# Side chains at the interface of a minibinder and UreE

A tyrosine stands out from a helix of the urease accessory protein UreE from Planctomycetota, with glycines close by and a phenylalanine further along. Because glycine has no side chain, the helix offers shallow spaces where a partner can approach its backbone. The starting design for this site is a helical minibinder of 66 residues.

Target sequence, possibly a single domain of the protein: MIVEHVIPAPASFGSRRVERVVLTSGDLAKHRQRVKTDAGREVGISLPHGVALRDGDVLHVDDELAIVIEQAEEDLLRILPRTPEEFGRMGYQVGNLHRAAMIDHDGIAVLYDKAIEALAHRFHVPCERRPGKFRPAQNHGHSH

Starting binder: MLSFKDFIEGNFEEIVDFAGENFSKEDWKKFKDFFKEEFKDEPDKEELKEFFDYLDEKYKEAQKKQ

Structure prediction before any mutation:
Amino acid sequence: MIVEHVIPAPASFGSRRVERVVLTSGDLAKHRQRVKTDAGREVGISLPHGVALRDGDVLHVDDELAIVIEQAEEDLLRILPRTPEEFGRMGYQVGNLHRAAMIDHDGIAVLYDKAIEALAHRFHVPCERRPGKFRPAQNHGHSH
Amino acid sequence: MLSFKDFIEGNFEEIVDFAGENFSKEDWKKFKDFFKEEFKDEPDKEELKEFFDYLDEKYKEAQKKQ
Repeated sequence: MIVEHVIPAPASFGSRRVERVVLTSGDLAKHRQRVKTDAGREVGISLPHGVALRDGDVLHVDDELAIVIEQAEEDLLRILPRTPEEFGRMGYQVGNLHRAAMIDHDGIAVLYDKAIEALAHRFHVPCERRPGKFRPAQNHGHSH
Repeated sequence: MLSFKDFIEGNFEEIVDFAGENFSKEDWKKFKDFFKEEFKDEPDKEELKEFFDYLDEKYKEAQKKQ
């Protein structure tokens, strides 16, 4: 099976079998890859350039079967700046190391990296290591 | 110092966008002043000017949406 685009999800999958393709954040960014569903079905993914997969995207749906992307949980470092100064410092360090990040009101999350953890400790910025689905900003296809 | 254009177009733009959209005027000033102190001895003054012009433009864009 070759999938060249993500399709609109139906309102429900009903009585269909649901097979899942479990992908890391790095795999979601790939335009071309060969994967297996949780039932062992081989699926070729060949998306247009500039199109990325997302958690919950539907690869296939027919009367009997749905194939859905499930994003894996990954080992994250969650940087928890307490002040605008701490946010600026750690944001600059993450940017300078070219690490993809999720940013929200709780702080900055990256894939676990010993160097970033060491920087947070050196600068006395709180951080915690906790698994989660990594959904970085969409602008990280540049230079890496 | 890296070229600010390449650095900004990477992951730092998301940091600046979040700050510009979510920080109060006081918190934005603290964020910007951190960089003024951090880079006070930077020899490439033209690159530094481009960096702060970028921050100023991002903040102005965020204010127009309010």

All structures here are computed, and every effect on binding is likewise predicted, not measured. Each step alters the running best, initially the starting design, and is compared with it. Changes always refer to binder residues.

## The aromatic face and its borders

The first step, E9Y/F18L/F35T, is expected to reduce affinity sharply. The variant has no reliable placement on UreE, so only the old contacts are informative. The binder's Phe18 lies against the target's Phe87, Ile103, Asp104 and His105, its Phe35 covers Gly88 and Tyr92, and its Glu9 just reaches His142. Removing both rings plausibly costs nonpolar coverage, although the three changes cannot be separated.

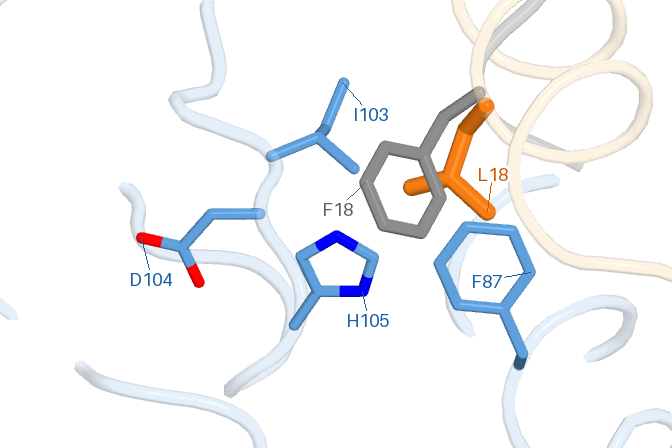
F18L laid onto the earlier pose, with the old side chain in gray, the new one in orange and the target's Phe87, Ile103, Asp104 and His105 in blue. In every panel, a dashed line is a polar contact in that particular model; some don't hold up in repeat predictions, and the text doesn't count them.

F12Y/E13V/F23R is strongly disfavored by the calculation, and its position on the target is also uncertain. In the running best, Phe12 meets the target's Gly91 and Tyr92, loop residue Phe23 rests on Pro84 and Phe87, and Glu13 makes no consistent contact. A charged arginine seems ill suited to the proline and phenylalanine, but the added hydroxyl at position 12 could also contribute.

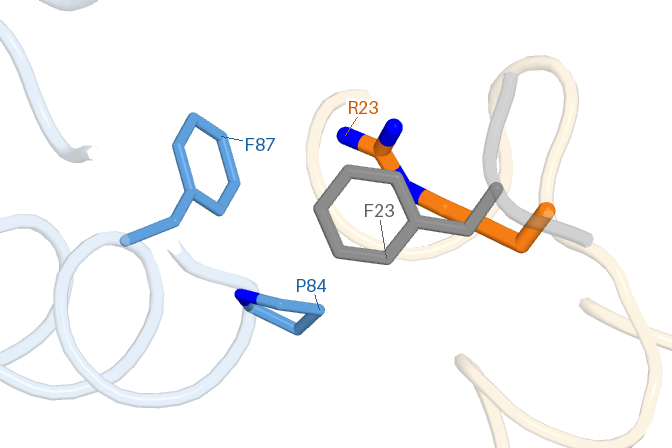
F23R laid onto the earlier pose, beside the target's Pro84 and Phe87.

With E9G/N11K/F39Q, affinity is expected to fall. The binder's Lys11 touches the target's Arg99 and Ala100 but lacks the hydrogen bond that Asn11 makes to the Arg99 backbone. Gln39 gives up the contact with Tyr92, Gly9 has no steady partner, and the binder's Phe12 and Glu14 lose Gly91 and Ala137, respectively. A lysine beside an arginine and a less covered tyrosine are both possible costs.

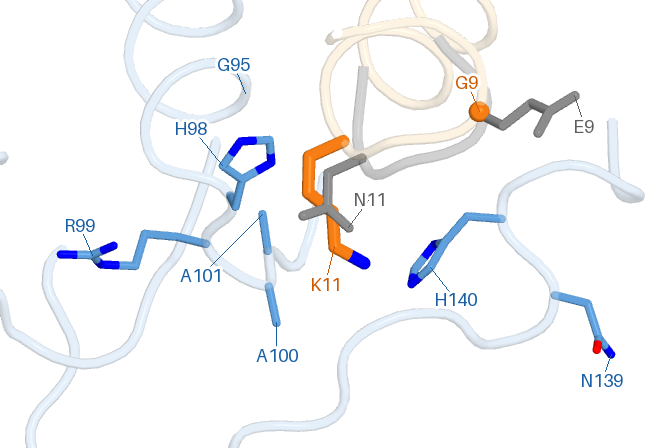
N11K and E9G near the target's His98, Arg99, Ala100 and His140.

The calculation disfavors L2Y/F7L/F12D. The binder's Tyr2 gains contact with the target's Tyr92 and Asn96, but Leu7 keeps only Tyr92, whereas Phe7 also reaches Gly95 and Asn96. Asp12 merely grazes Gly91 and Gly95, and Ile15 loses the target's Ile108. Exchanging a ring for a short carboxylate on this largely nonpolar surface is a likely penalty, though it is not tested alone.

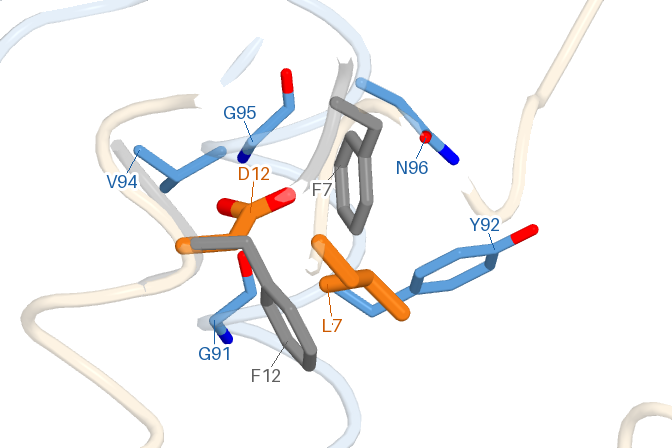
F12D and F7L with the target's Gly91, Tyr92, Gly95 and Asn96.

## The patch around the target's Phe87 and Gly91

I15M is expected to leave affinity about the same. Ile15, in the binder's second helix, touches the target's Phe87, Gly91, Ile103 and Ile108, while methionine retains only Phe87 and Gly91. A flexible nonpolar chain over those two residues appears sufficient. The running best keeps its isoleucine.

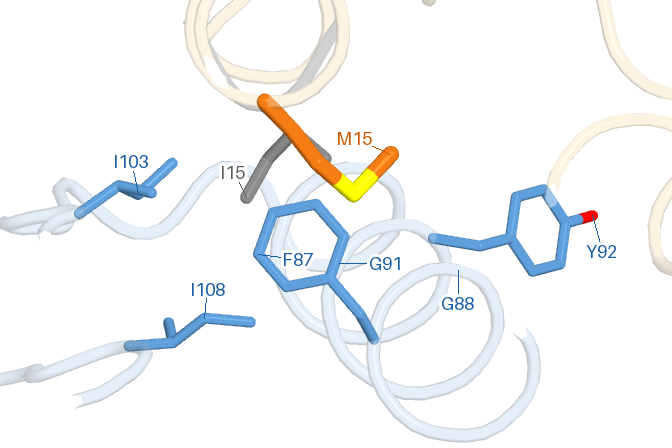
I15M among the target's Phe87, Gly91, Ile103 and Ile108.

At the same position, I15E is expected to reduce affinity greatly. No trustworthy model of the complex emerges. Glutamate resembles methionine in size, so charge is the probable difficulty: a carboxylate in this nonpolar patch would shed water with little to compensate.

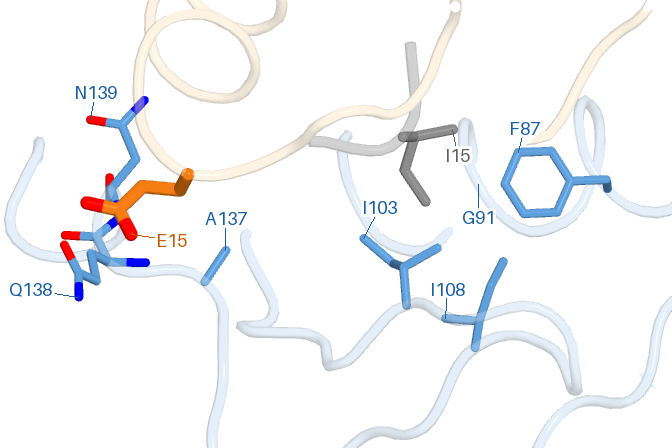
I15E laid onto the earlier pose, near the target's Phe87, Gly91, Ile103 and Ile108.

## Along the helix from Pro84 to Tyr92, and the adjoining loops

D27L is disfavored by the calculation. Both aspartate and leucine at this position in the binder's third helix touch the target's Pro84, and the nearby binder residue Lys30 loses its contact with Glu85. Leucine thus finds no new partner, and this edge of the interface may suit a polar side chain better.

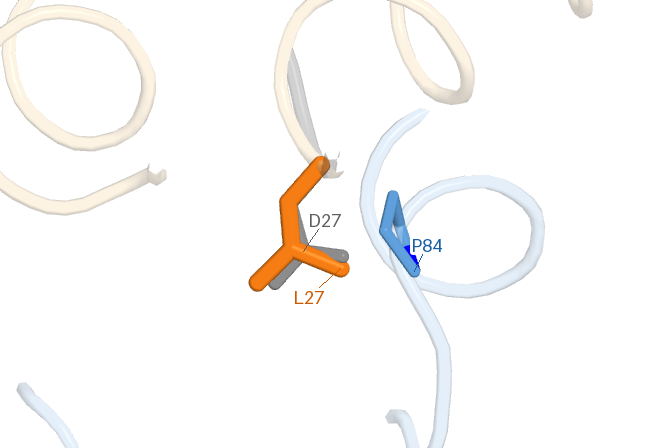
D27L next to the target's Pro84.

For F39L, the calculation shows no clear preference. Leucine lies against the target's Tyr92 just as phenylalanine does, suggesting that nonpolar contact suffices here without a ring. The change is not carried forward.

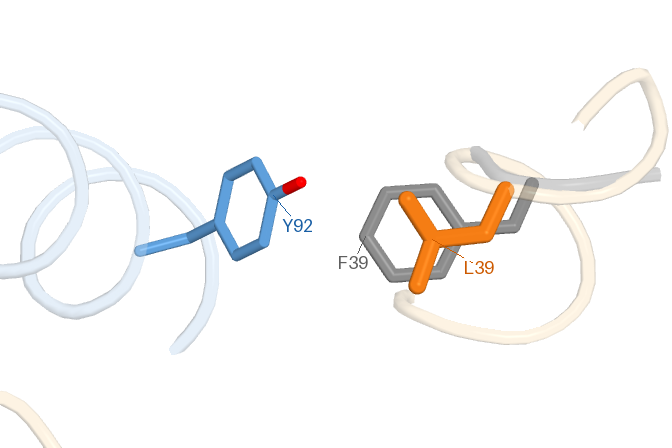
F39L beside the target's Tyr92.

Lower affinity is expected from F12L/E14Q/N22K. The binder's Gln14 adds the target's Ile103 to its contact with Ala137, but Leu12 no longer holds Gly91 or Tyr92, and Lys22 loses both packing and a hydrogen bond with His105. The binder's Phe7 and Phe34 also part from Asn96 and Glu85, respectively. Like aspartate, leucine fails to reproduce the contacts of Phe12, which may account for some of the loss.

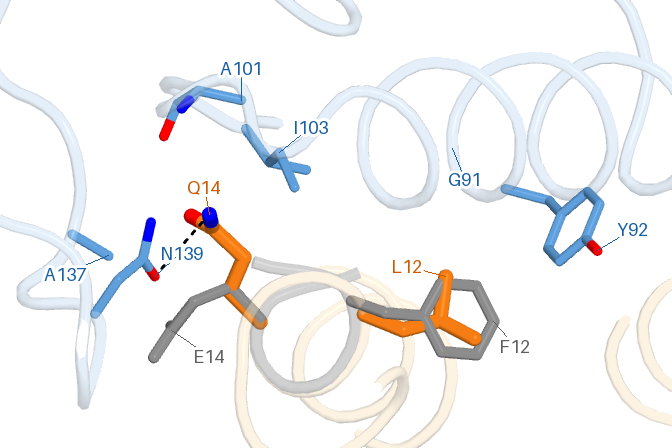
E14Q and F12L with the target's Gly91, Tyr92, Ile103 and Ala137.

K30R is expected to enhance affinity and becomes the running best. Arginine preserves the lysine's contacts with the target's Pro84 and Glu85 and adds a salt bridge to Glu85. The positive charge is unchanged, so the benefit probably comes from geometry: the broad guanidinium group can reach a carboxylate and donate hydrogen bonds in more ways than lysine's amine.

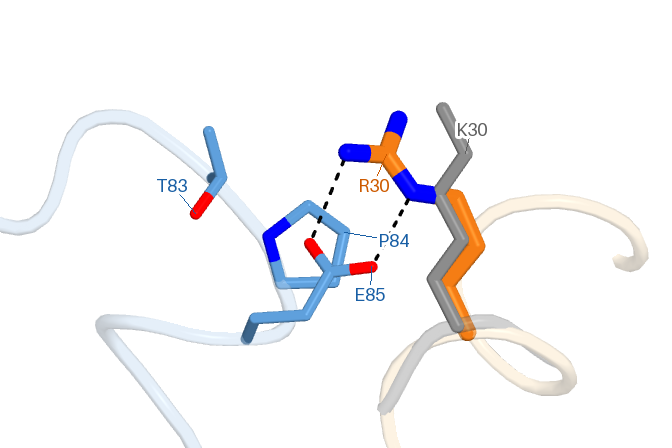
K30R with the target's Thr83, Pro84 and Glu85.

The calculation strongly disfavors L2D/F18L/F39Y, made on the design that now carries Arg30. The variant cannot be placed with any assurance. In the running best, Leu2 and Phe39 both touch the target's Tyr92, and both become more polar, while Phe18 loses the ring that spans Phe87, Ile103, Asp104 and His105. F18L has now appeared in two heavily penalized variants, which casts suspicion on it without isolating its effect.

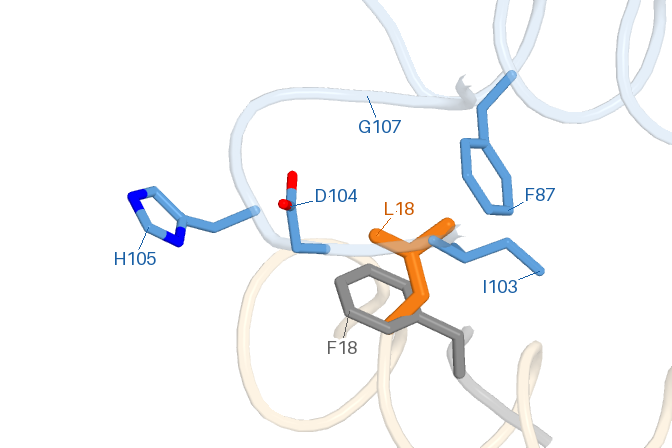
F18L laid onto the earlier pose, facing the target's Phe87, Ile103, Asp104 and His105.

L2M/D27E/E38Y is expected to have little effect on affinity, and the running best stands. The binder's Tyr38 trades a salt bridge with the target's Arg89 for packing against Tyr92 and a hydrogen bond to Gln93. Met2 leaves Tyr92, while Glu27 stays on Pro84 and conserves the negative charge. The gains and losses may cancel, or these peripheral contacts may each matter little.

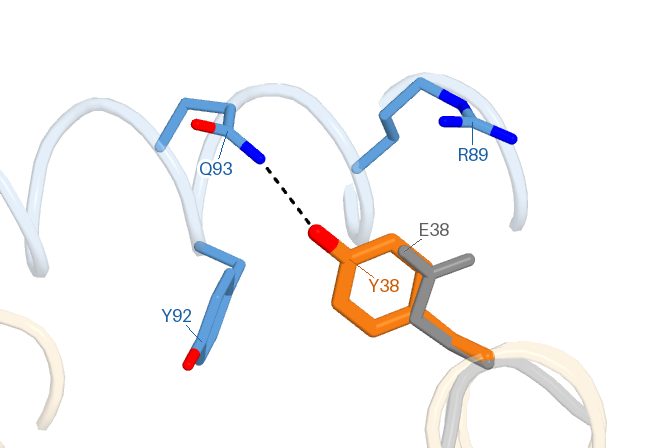
E38Y among the target's Arg89, Tyr92 and Gln93.

## The binder's first two helices

I15F is expected to reduce affinity. The ring touches the target's Phe87 and Ile103 but not Gly91 or Ile108, and the binder shifts. Its Ser3 moves onto Gly95 and its Phe4 onto Gly91 and Tyr92, while Phe7 leaves Tyr92 and Gly95 and Asn11 loses its hydrogen bond to the Arg99 backbone. A rigid ring seems too bulky for a space that accepts isoleucine or methionine.

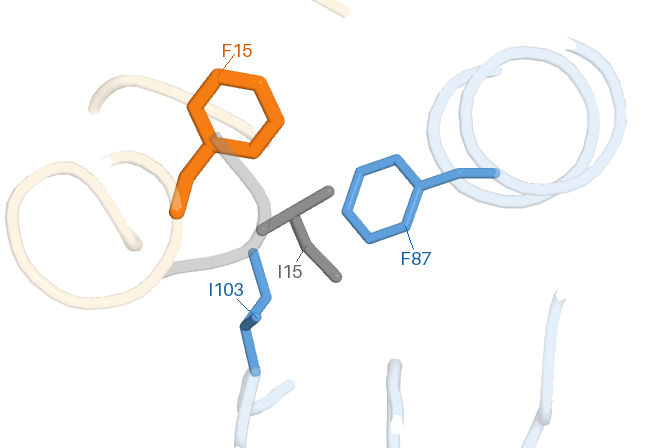
I15F with the target's Phe87 and Ile103, the old binder laid onto the new pose.

A large drop in affinity is expected from A19S. The binder's Ala19 only brushes the target's Phe87, and the serine variant has no dependable bound structure. So light a contact does not explain the size of the effect. Serine's lower helix propensity, or an unpaired hydroxyl among nonpolar groups, might be responsible.

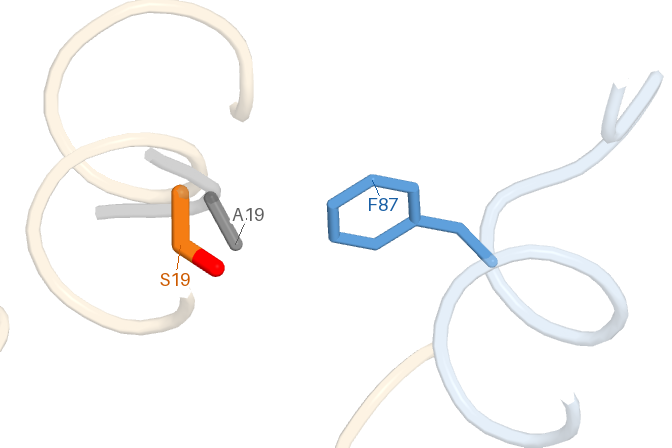
A19S laid onto the earlier pose, near the target's Phe87.

E14K is neither favored nor disfavored by the calculation, and is not retained. Lysine keeps the contact with the target's Ala137 and also reaches Asn139. Since reversing the charge makes so little difference, this position probably does not depend on electrostatic pairing.

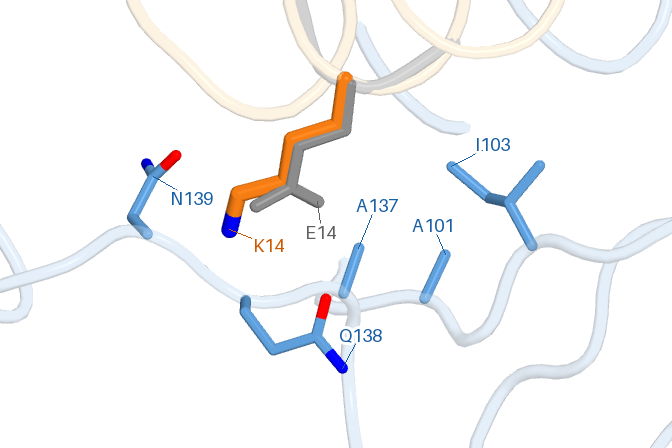
E14K near the target's Ala137, Gln138 and Asn139.

The calculation favors F7L/N11P/E14N, and all three changes join K30R in the running best. The binder's Leu7 now reaches the target's Tyr92, Gly95 and Asn96, as Phe7 does, so its poorer contact alongside L2Y and F12D seems to depend on context. Pro11 gives up the hydrogen bond to the Arg99 backbone but rests against His98 and Arg99. Asn14 stays on Ala137 and forms a hydrogen bond to the backbone of Gln138, while Ile15 exchanges the target's Ile108 for Val94.

Proline is often well accommodated at the start of a helix, as here, and asparagine's short amide is suited to pairing with exposed backbone. Either could help, but the gain can be assigned only to the combination.

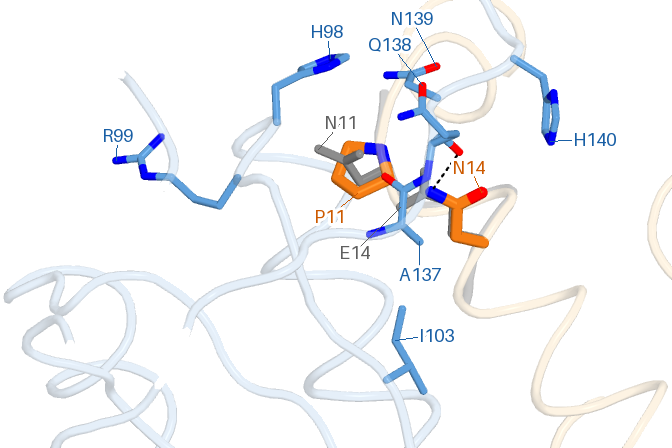
N11P and E14N with the target's His98, Arg99, Ala137 and Gln138.

## Contacts from the binder's third helix

Affinity is expected to stay much the same with L2V/N22A/F35L, which is not adopted. The binder's Ala22 loses the hydrogen bond to the target's His105 and only skims it, while Leu35 leaves Tyr92 and scarcely reaches Gly88. Meanwhile, Val2 sits more closely against Tyr92 and Pro11 gains Ala100. Neither Asn22 nor the ring of Phe35 appears indispensable, although the new contacts may mask their loss.

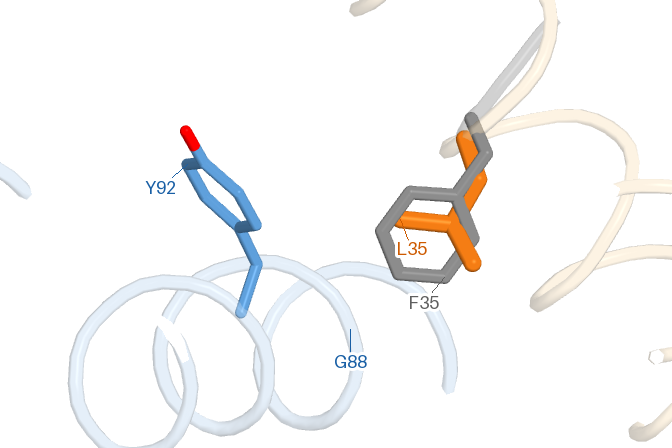
F35L with the target's Gly88 and Tyr92.

E38A leaves the expected affinity essentially unchanged, so the running best keeps its glutamate. Alanine removes the salt bridge to the target's Arg89, and the binder's Asn22 also loses its hydrogen bond to His105. Together with the variant containing E38Y, this suggests that the Arg89 bridge contributes little, perhaps because water solvates the separate charges about as well.

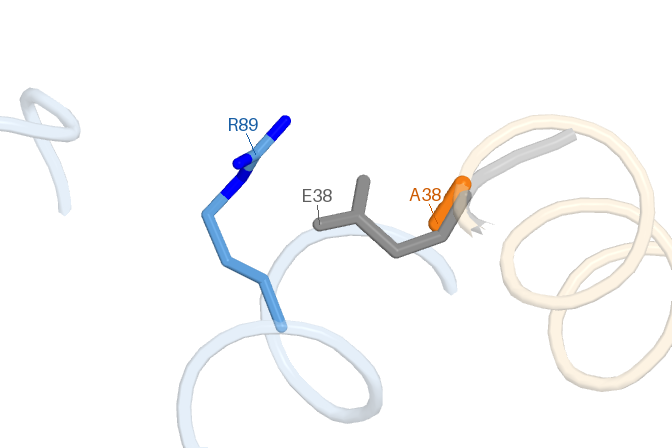
E38A beside the target's Arg89.

F31K is strongly disfavored by the calculation. In the running best, Phe31 covers the target's Phe87 and Gly88, whereas the lysine variant finds no convincing placement. A flat ring fits well over a glycine and beside another aromatic residue. Lysine would probably leave that space poorly filled and bring a charge into it.

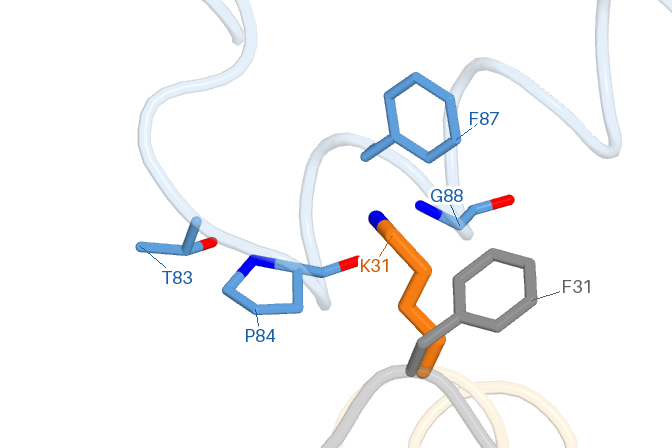
F31K laid onto the earlier pose, near the target's Pro84, Phe87 and Gly88.

## What the target asks of a binder

The best design overall carries F7L/N11P/E14N/K30R. It is expected to have much higher affinity than the starting design, and its interface is modelled with confidence.

Final binder: MLSFKDLIEGPFENIVDFAGENFSKEDWKRFKDFFKEEFKDEPDKEELKEFFDYLDEKYKEAQKKQ

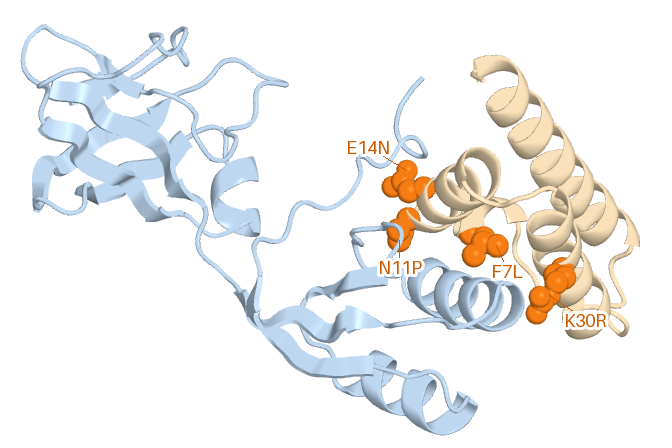
The whole final complex, with the target in pale blue, the binder in pale orange and the side chains that differ from the start as orange spheres.

The predictions favor nonpolar coverage of the target's Phe87, Gly88, Gly91 and Tyr92. Single changes support phenylalanine over lysine at binder position 31, isoleucine or methionine at 15, and alanine over serine at 19. Phenylalanines at 12, 18 and 23 also seem worth keeping, although that evidence comes only from combined changes. Leucine can serve at 39 and, with suitable accompanying changes, at 7 and 35.

Around this core, the predictions favor arginine at binder position 30, paired with the target's Glu85, and an acidic residue over leucine at 27. Proline at 11 and asparagine at 14, facing the target's His98, Arg99, Ala137 and Gln138, are favored together with leucine at 7. The salt bridge to Arg89 and the hydrogen bond to His105 appear optional. What the predictions advise against is a charge at binder positions 15 or 31, a bulky ring at 15, or even a small polar group at 19.